Biochemist: The target is an actinomycete DNA primase/polymerase bifunctional N-terminal domain-containing protein: MPNWVCADGKRPIQVDGSPASSTMPSTWSSFAEVLASNAGDGYGFMLGHGSGIGCHDLDNAFNDAGRLEPWAVDVLAAIESPIFAEVSQSGRGLHVFVHAVEVRGFRRSMPNGGGHEFYSRGRFIRTTGNVWSWF

The starting antibody Fv, with heavy chain (HC) and light chain (LC) each numbered sequentially: VH: DVQLKQSGPGLVQPSQSLSITCTVSGFSLANNVIHWVRQSPGKGLEWLGVIELFDKKRYNAAFISRLTISKDNSKSQVFFKMNSLQANDTGIYYCGRLALVREKSYWGQGTSVTVSS VL: DIQMTQTTSSLSASLGDRVTISCRASQDLDNDVNWYQQKPDGTVKLLIYYADRLASGVPSRFSGSGSGTDYSLTISNLEQEDIATYFCQQGYSKQLTFGGGTKLEIK

Predicted complex (target, then binder):
């Protein structure tokens, strides 16, 4: 799947270190290619271009005690086709990757400074690999 | 349609090993987490362990010395092996996709295990 | 380990009754409590998640309540199909634990 990029913080970069774009698939690479690269400090995933993958971005899903906000519980409970979840770089958010067709995304404000976004195309997600299991 | 089907022997001799295979369908094993739970007459339901994405495993501390959980994503199979069974290990063993925050959970049909006297 | 205690192991009620099954935890669970129904044939289903959310496809006569260390499952207007054993389960820690179960019988 050629939807991967290297990352420098939250900036997408190509395997050679030059800038990548969420709208230019020619700047993307396979997972194996990004693993072989020394560019940046991590990796990212580009949604769309036939990936069949969407992402729910739950911003400020964890409160100051490190527990899920009630609104985040409800969002997570409603997700039907999860692939995996990870904690965002800030430590306060979640990325939930799902099987999805390409559709127009949305952005909603949630209680206590929270936010719920969904994208399935034209979006860079900085991955963390900090897998989260809400079991 | 989501299913978890369990197979394995139901009668085990003391100090022998128990092996159960859980075959899943209707979802991708690579993208889902499978728990193991048992039910015994004296102890009710006990969580035994879980195999997560990227083969990450967690075990109940009481069982960690004798329990191994593994999987083969290409075959949609999860494997449960517990060593050194005793009479108090008699019970029904379940695999399941527990959805603690998800609106749905799915359990296998159970494997009845008897450890003879 | 977090201990989950259902002090009532067996409960008998009439059709149409309202029953409440209690569950007490050894520490604050911040509502991370689920309720399961195990039918006599061994089939297990999720009823309630996160203390008071009704699982998909579960009749509205089931409800959950509680906070902190004290949680309850309420079944209103009991029906014959509600003959089962009911378990609470905490998801607060990475080592999951269940209550001992409450077996419900219809008179």
């Amino acid at each position: 799947m050629p939807n991967w990029v290297c990352a420098d913080g939250k900036r997408p970069i190509q395997v050679d270190g030059s800038p990548a774009s969420s709208t230019m698939p020619s700047t993307w690479s396979s997972f194996a290619e990004v693993l072989a690269s020394n560019a940046g400090d991590g990796y990212g995933f580009m949604l769309g271009h036939g990936s069949g993958i969407g992402c729910h971005d739950l911003d400020n899903a964890f409160n100051d005690a490190g527990r899920l906000e009630p609104w985040a519980v409800d969002v997570l409970a409603a997700i039907e086709s999860p692939i995996f979840a990870e904690v965002s770089q800030s430590g306060r958010g979640l990325h939930v990757f799902v099987h999805a067709v390409e559709v127009r995304g949305f952005r909603r404000s949630m209680p206590n400074g929270g936010g719920h976004e969904f994208y399935s195309r034209g979006r860079f997600i900085r991955t963390t690999g900090n897998v989260w299991s809400w079991f | 349609d989501v299913q978890l089907k369990q197979s394995g022997p139901g009668l085990v001799q003391p100090s022998q090993s128990l092996s159960i295979t859980c075959t899943v369908s209707g979802f991708s094993l690579a993208n889902n987490v499978i728990h193991w739970v048992r039910q015994s007459p004296g102890k009710g339901l006990e969580w035994l362990g879980v195999i997560e994405l990227f083969d990450k495993k967690r075990y109940n501390a009481a069982f960690i010395s004798r329990l191994t959980i593994s999987k083969d994503n290409s075959k949609s199979q999860v494997f449960f092996k517990m060593n050194s069974l005793q009479a108090n290990d008699t019970g029904i063993y379940y695999c399941g996709r527990l959805a603690l925050v998800r609106e749905k959970s799915y359990w296998g049909q159970g494997t009845s295990v008897t450890v003879s006297s | 380990d977090i201990q989950m205690t259902q002090t009532t192991s067996s409960l008998s009620a009439s059709l149409g009754d309202r029953v409440t099954i209690s569950c007490r935890a050894s520490q604050d669970l911040d509502n991370d409590v689920n309720w399961y129904q195990q039918k006599p044939d061994g089939t297990v289903k999720l009823l309630i998640y996160y203390a008071d959310r009704l699982a998909s496809g579960v009749p509205s006569r089931f409800s959950g309540s509680g906070s902190g260390t004290d949680y309850s499952l309420t079944i209103s207007n009991l029906e014959q199909e509600d003959i089962a054993t009911y378990f609470c389960q905490q998801g607060y820690s990475k080592q999951l634990t269940f209550g001992g179960g409450t077996k419900l019988e219809i008179k």

Structural biologist: Every structure and binding effect here is predicted rather than measured.

Biochemist: Rate LC Y49R + R53N, in the framework and CDR-L2, as positive, negative or null for predicted affinity.

Structural biologist: The starting design has no reliable pose, so the original contacts are unknown. Negative, most likely. The variant cannot be placed reliably either, leaving the drop unexplained.

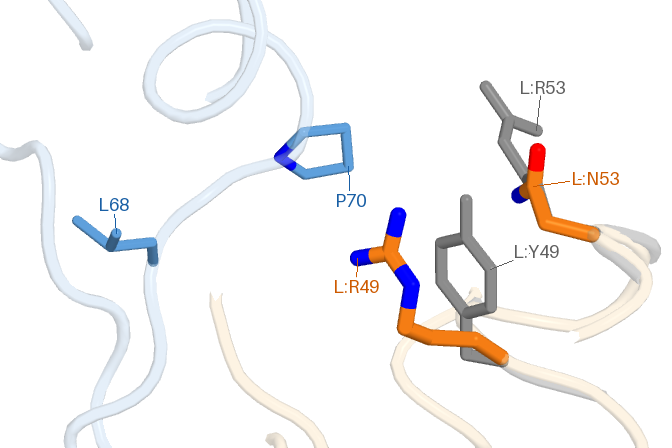
LC Y49R + R53N overlaid near target L68 and P70, with old side chains gray, new ones orange and target residues blue. Here and below, any dashes link polar atoms that lie close in one sampled model; a bond that most other predictions lack is treated as absent in the text.

Biochemist: HC V101F changes a CDR-H3 valine whose contacts are also unknown. If built, would it beat the running best at binding?

Structural biologist: The prediction says yes, so it is kept. A credible pose appears, with the ring against target V73, L76, W132, W134 and F135. It probably fills a hydrophobic patch that valine is too small to cover.

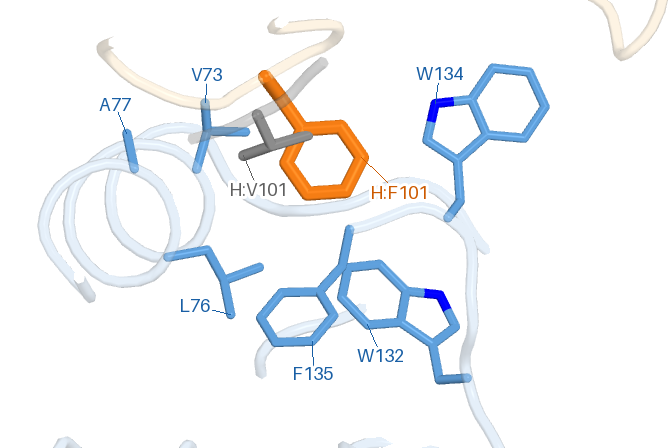
HC V101F with target V73, L76, A77, W132, W134 and F135.

Biochemist: LC R53V replaces an arginine that forms a salt bridge with target D74 and hydrogen-bonds to the target's P70 backbone. Is predicted binding worse?

Structural biologist: Yes, far worse, with no dependable pose. Valine can supply neither interaction, suggesting this arginine is an anchor.

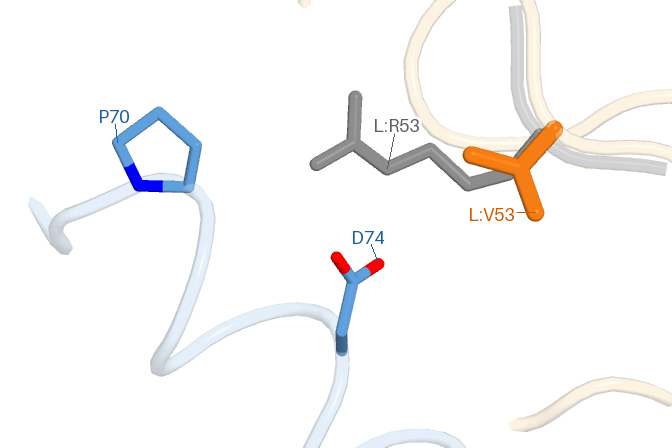
LC R53V on the earlier pose, with target P70 and D74.

Biochemist: Rate HC N31S + L100P. The CDR-H1 asparagine rests on target I83, the CDR-H3 leucine on target W134.

Structural biologist: Positive in the prediction, and both carry forward. Serine stays against target I83 and hydrogen-bonds to its backbone, while proline and HC H35 now meet target F135. The new bond or a stiffer loop could help, but their effects cannot be separated.

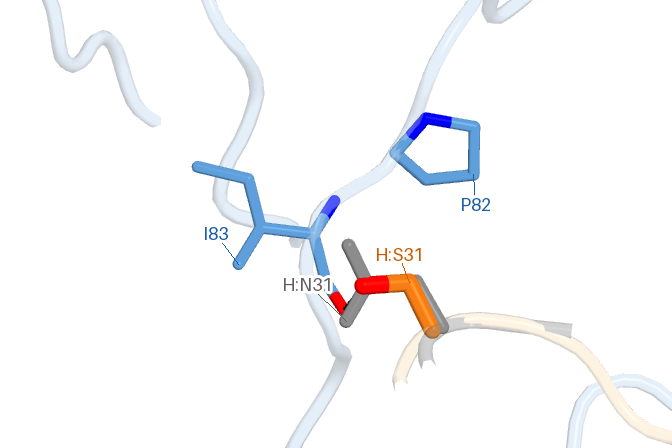
HC N31S with target P82 and I83.

Biochemist: HC E52D shortens a CDR-H2 glutamate lying against target S133. Would it outperform the running best?

Structural biologist: It is predicted to fall far short, and the pose becomes uncertain. The charge is unchanged, so reach seems to matter.

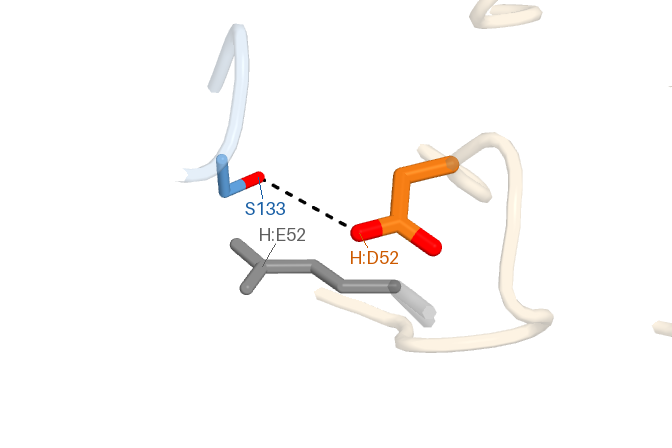
HC E52D with target S133.

Biochemist: LC Y49V replaces the framework tyrosine touching target A77. Is this variant worse?

Structural biologist: Yes, much worse by prediction, without a trustworthy pose. Valine probably cannot reach the helix surface that the broad ring covers.

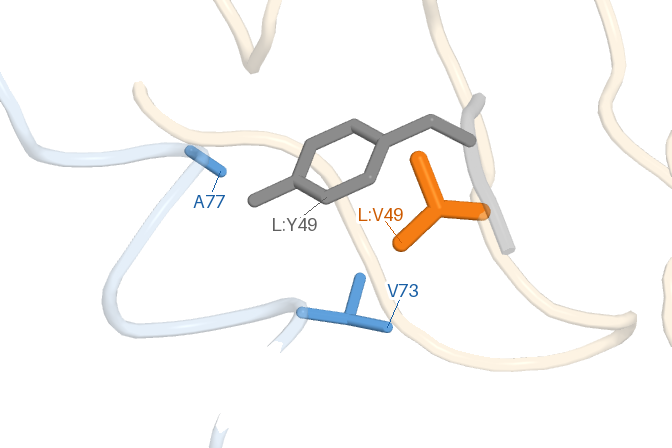
LC Y49V on the earlier pose, with target V73 and A77.

Biochemist: How would you rate LC L29F? That CDR-L1 leucine only grazes target R67.

Structural biologist: Strongly negative for predicted affinity, with no settled pose. So faint a contact does not explain it; the ring may distort the loop itself.

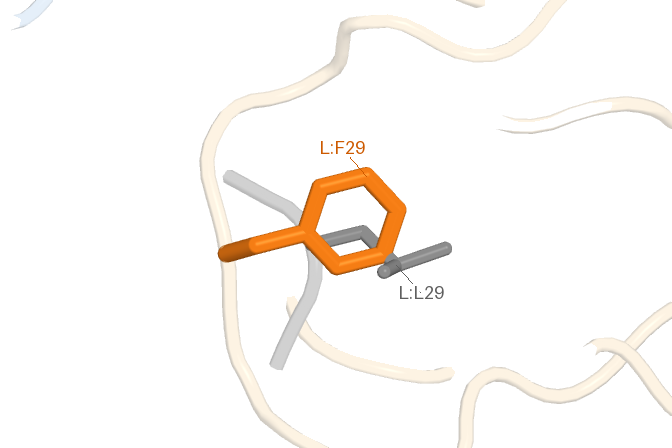
LC L29F on the earlier pose, with no target residue close enough to draw.

Biochemist: Take HC L98E + LC L96F, in CDR-H3 and CDR-L3. The HC leucine brushes target F135, and the LC leucine sits against it. Would this beat the running best?

Structural biologist: Probably not; modelled binding is weaker. Glutamate hydrogen-bonds to target S133 and phenylalanine stays on target F135, but the pose moves. HC W47, K56 and F101 gain contacts, while HC S31 leaves target I83 and HC F54 leaves target V131. The losses apparently outweigh the gains, though neither substitution can be singled out.

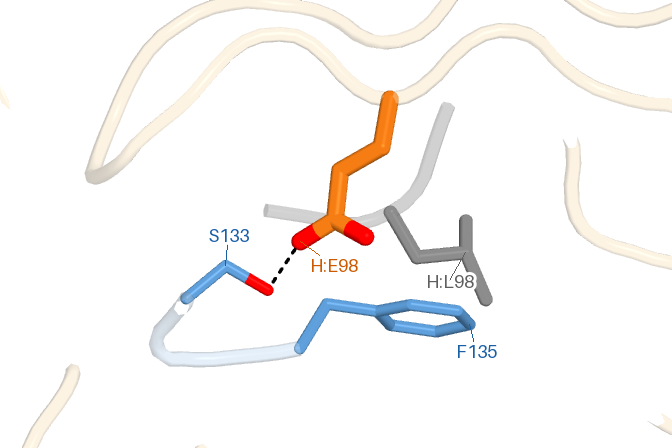
HC L98E, overlaid with the earlier binder, near target S133 and F135.

Biochemist: HC F101E replaces the ring now lying against target L68, V73, W132 and W134; its backbone also hydrogen-bonds to that of target A77. Is binding worse?

Structural biologist: Yes, predicted binding falls steeply and no convincing pose remains. Burying a carboxylate among hydrophobic side chains is probably costly.

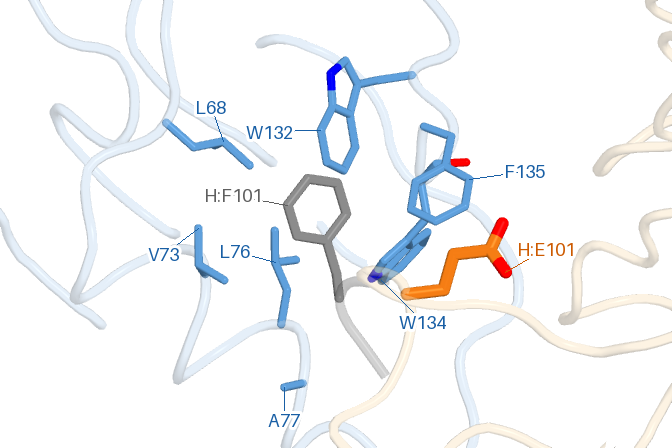
HC F101E with target L68, V73, L76, A77, W132, W134 and F135.

Biochemist: Rate HC R102E, where the CDR-H3 arginine lies along target P82 and W134.

Structural biologist: Heavily negative in the model, leaving the pose unresolved. Glutamate offers less packing surface, and nearby target E80 may repel it.

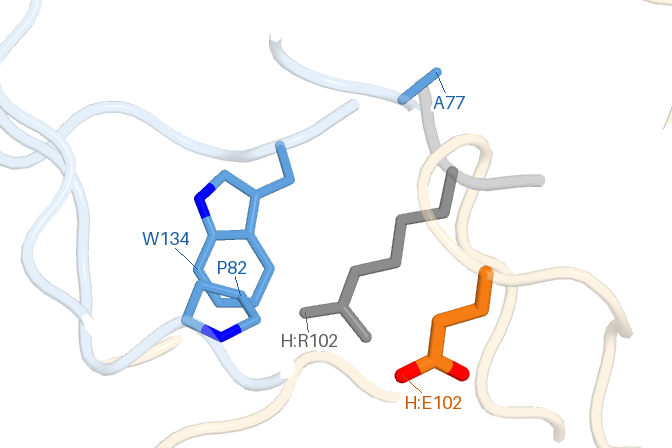
HC R102E on the earlier pose, with target A77, P82 and W134.

Biochemist: In HC I34V + E52D, the CDR-H1 isoleucine has no lasting target contact, and the glutamate touches target S133. Would the pair beat the running best?

Structural biologist: No, it is expected to trail badly, with no reliable pose. HC E52D does that alone, so we learn only that HC I34V does not rescue it.

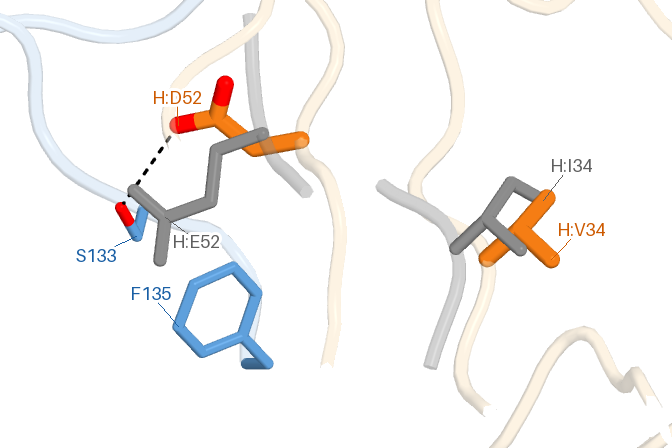
HC I34V + E52D with target S133 and F135.

Biochemist: LC Y50F removes the hydroxyl from a CDR-L2 ring touching target P70 and V73. Is it worse?

Structural biologist: No, they are comparable in predicted binding, and tyrosine stays. Phenylalanine keeps both contacts, so the ring seems to do the work.

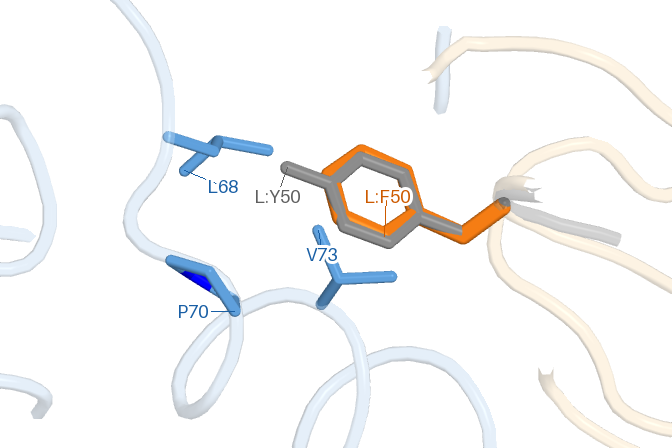
LC Y50F with target L68, P70 and V73.

Biochemist: What is your rating for HC E103P? This CDR-H3 glutamate sits against target A77.

Structural biologist: Positive for predicted affinity, so it joins the running best. Proline keeps that contact, although HC H35, F101 and R102 lose theirs with target F135, W132 and P82, respectively. Contacts do not explain the gain; proline may stiffen the loop or remove an unhelpful charge near an acidic stretch of target.

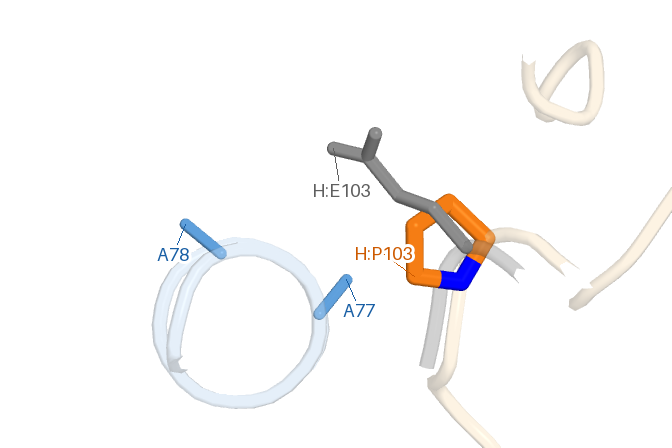
HC E103P with target A77 and A78.

Biochemist: Consider HC S31D + LC Y49P. The serine touches target I83 and hydrogen-bonds to the backbone there and at target P82; the tyrosine covers target A77. Would this beat the running best?

Structural biologist: It is predicted to bind far more weakly, with no clear pose. Aspartate cannot donate hydrogen bonds as serine does, and proline, like valine earlier, lacks the aromatic face. Either could be responsible.

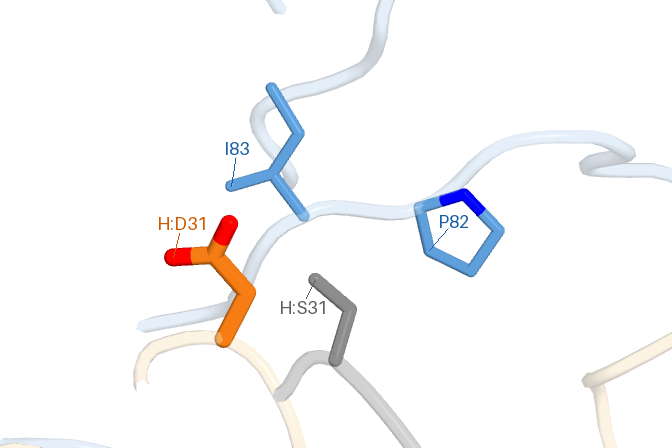
HC S31D with target P82 and I83.

Biochemist: LC D32Y + G91T replaces a CDR-L1 aspartate salt-bridged to target R67 and a CDR-L3 glycine with no consistent contact. Is it worse?

Structural biologist: No, it is predicted to be better, and both are kept. Tyrosine lies against target R67 and hydrogen-bonds to the target's L68 backbone; threonine just brushes target F135. LC D30 now touches target R67, LC Y92 hydrogen-bonds to it, and HC R102 bonds to the target's E80 backbone, while HC F101 loses its backbone bond to target A77. This wider network plausibly outweighs the salt bridge, but the credit belongs to the pair.

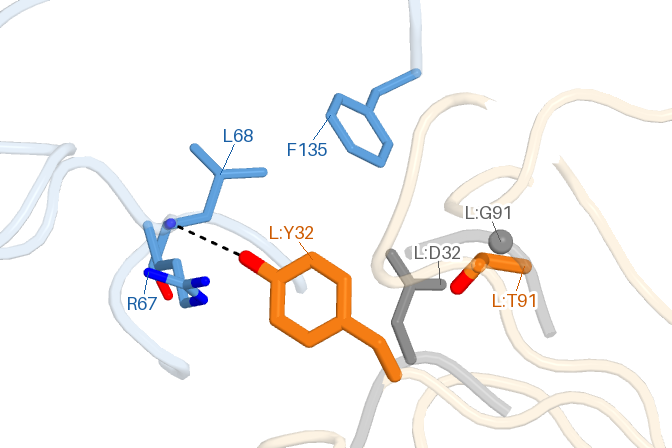
LC D32Y + G91T with target R67, L68 and F135.

Biochemist: Rate HC L53F + LC R53Y. The CDR-H2 leucine rests on target F84, and the arginine pairs with target D74.

Structural biologist: Sharply negative by prediction, and the pose is no longer dependable. Losing the salt bridge could suffice, as LC R53V suggests, so the phenylalanine's own effect is unknown.

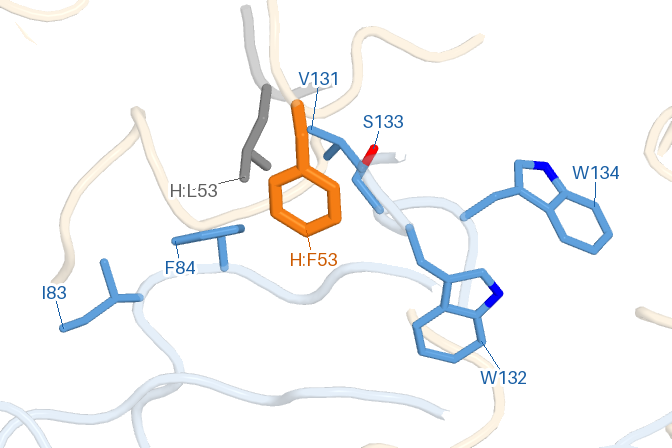
HC L53F on the earlier pose, with target I83, F84, V131, W132, S133 and W134.

Biochemist: Which design is best overall?

Structural biologist: The one with HC N31S + L100P + V101F + E103P and LC D32Y + G91T. It has a confidently modelled interface and is predicted to bind far better than the start: VH: DVQLKQSGPGLVQPSQSLSITCTVSGFSLASNVIHWVRQSPGKGLEWLGVIELFDKKRYNAAFISRLTISKDNSKSQVFFKMNSLQANDTGIYYCGRLAPFRPKSYWGQGTSVTVSS VL: DIQMTQTTSSLSASLGDRVTISCRASQDLDNYVNWYQQKPDGTVKLLIYYADRLASGVPSRFSGSGSGTDYSLTISNLEQEDIATYFCQQTYSKQLTFGGGTKLEIK

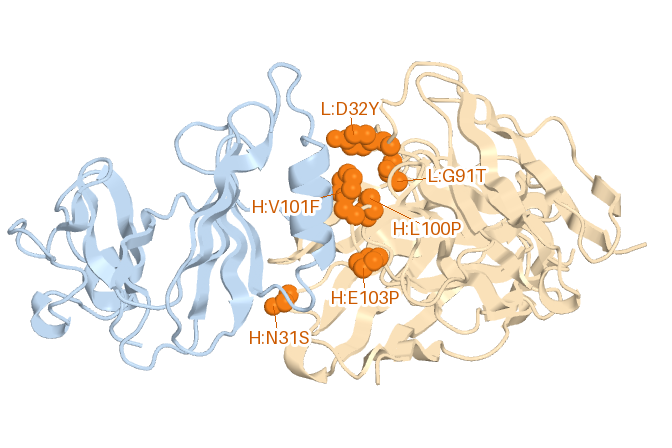
The final complex, with the target pale blue, the binder pale orange and side chains that differ from the start as orange spheres.

Biochemist: What does this target want from a binder?

Structural biologist: The predictions favor hydrophobic cover for its helix and neighboring loop: phenylalanine at HC 101 against target L68 and V73, tyrosine at LC 49 on target A77, and either ring at LC 50 on target P70 and V73. In CDR-H3 they favor proline at HC 103 on target A77, with HC A99 and P100 meeting target F135. HC L53 and F54 cover target F84 and V131, and HC V33 touches target S133.

Around that packing, they favor well-placed polar groups: arginine at LC 53 for target D74, arginine at HC 102 for the target's E80 backbone, and a full-length glutamate at HC 52 to hydrogen-bond with target S133. On evidence from paired substitutions, they also favor serine at HC 31 for the target's I83 backbone, and tyrosine at LC 32, joining LC D30 and Y92 around target R67.

They argue against glutamate at HC 101 or 102, shortening HC E52, giving up LC R53 or the LC Y49 ring, and putting a bulky ring at LC 29.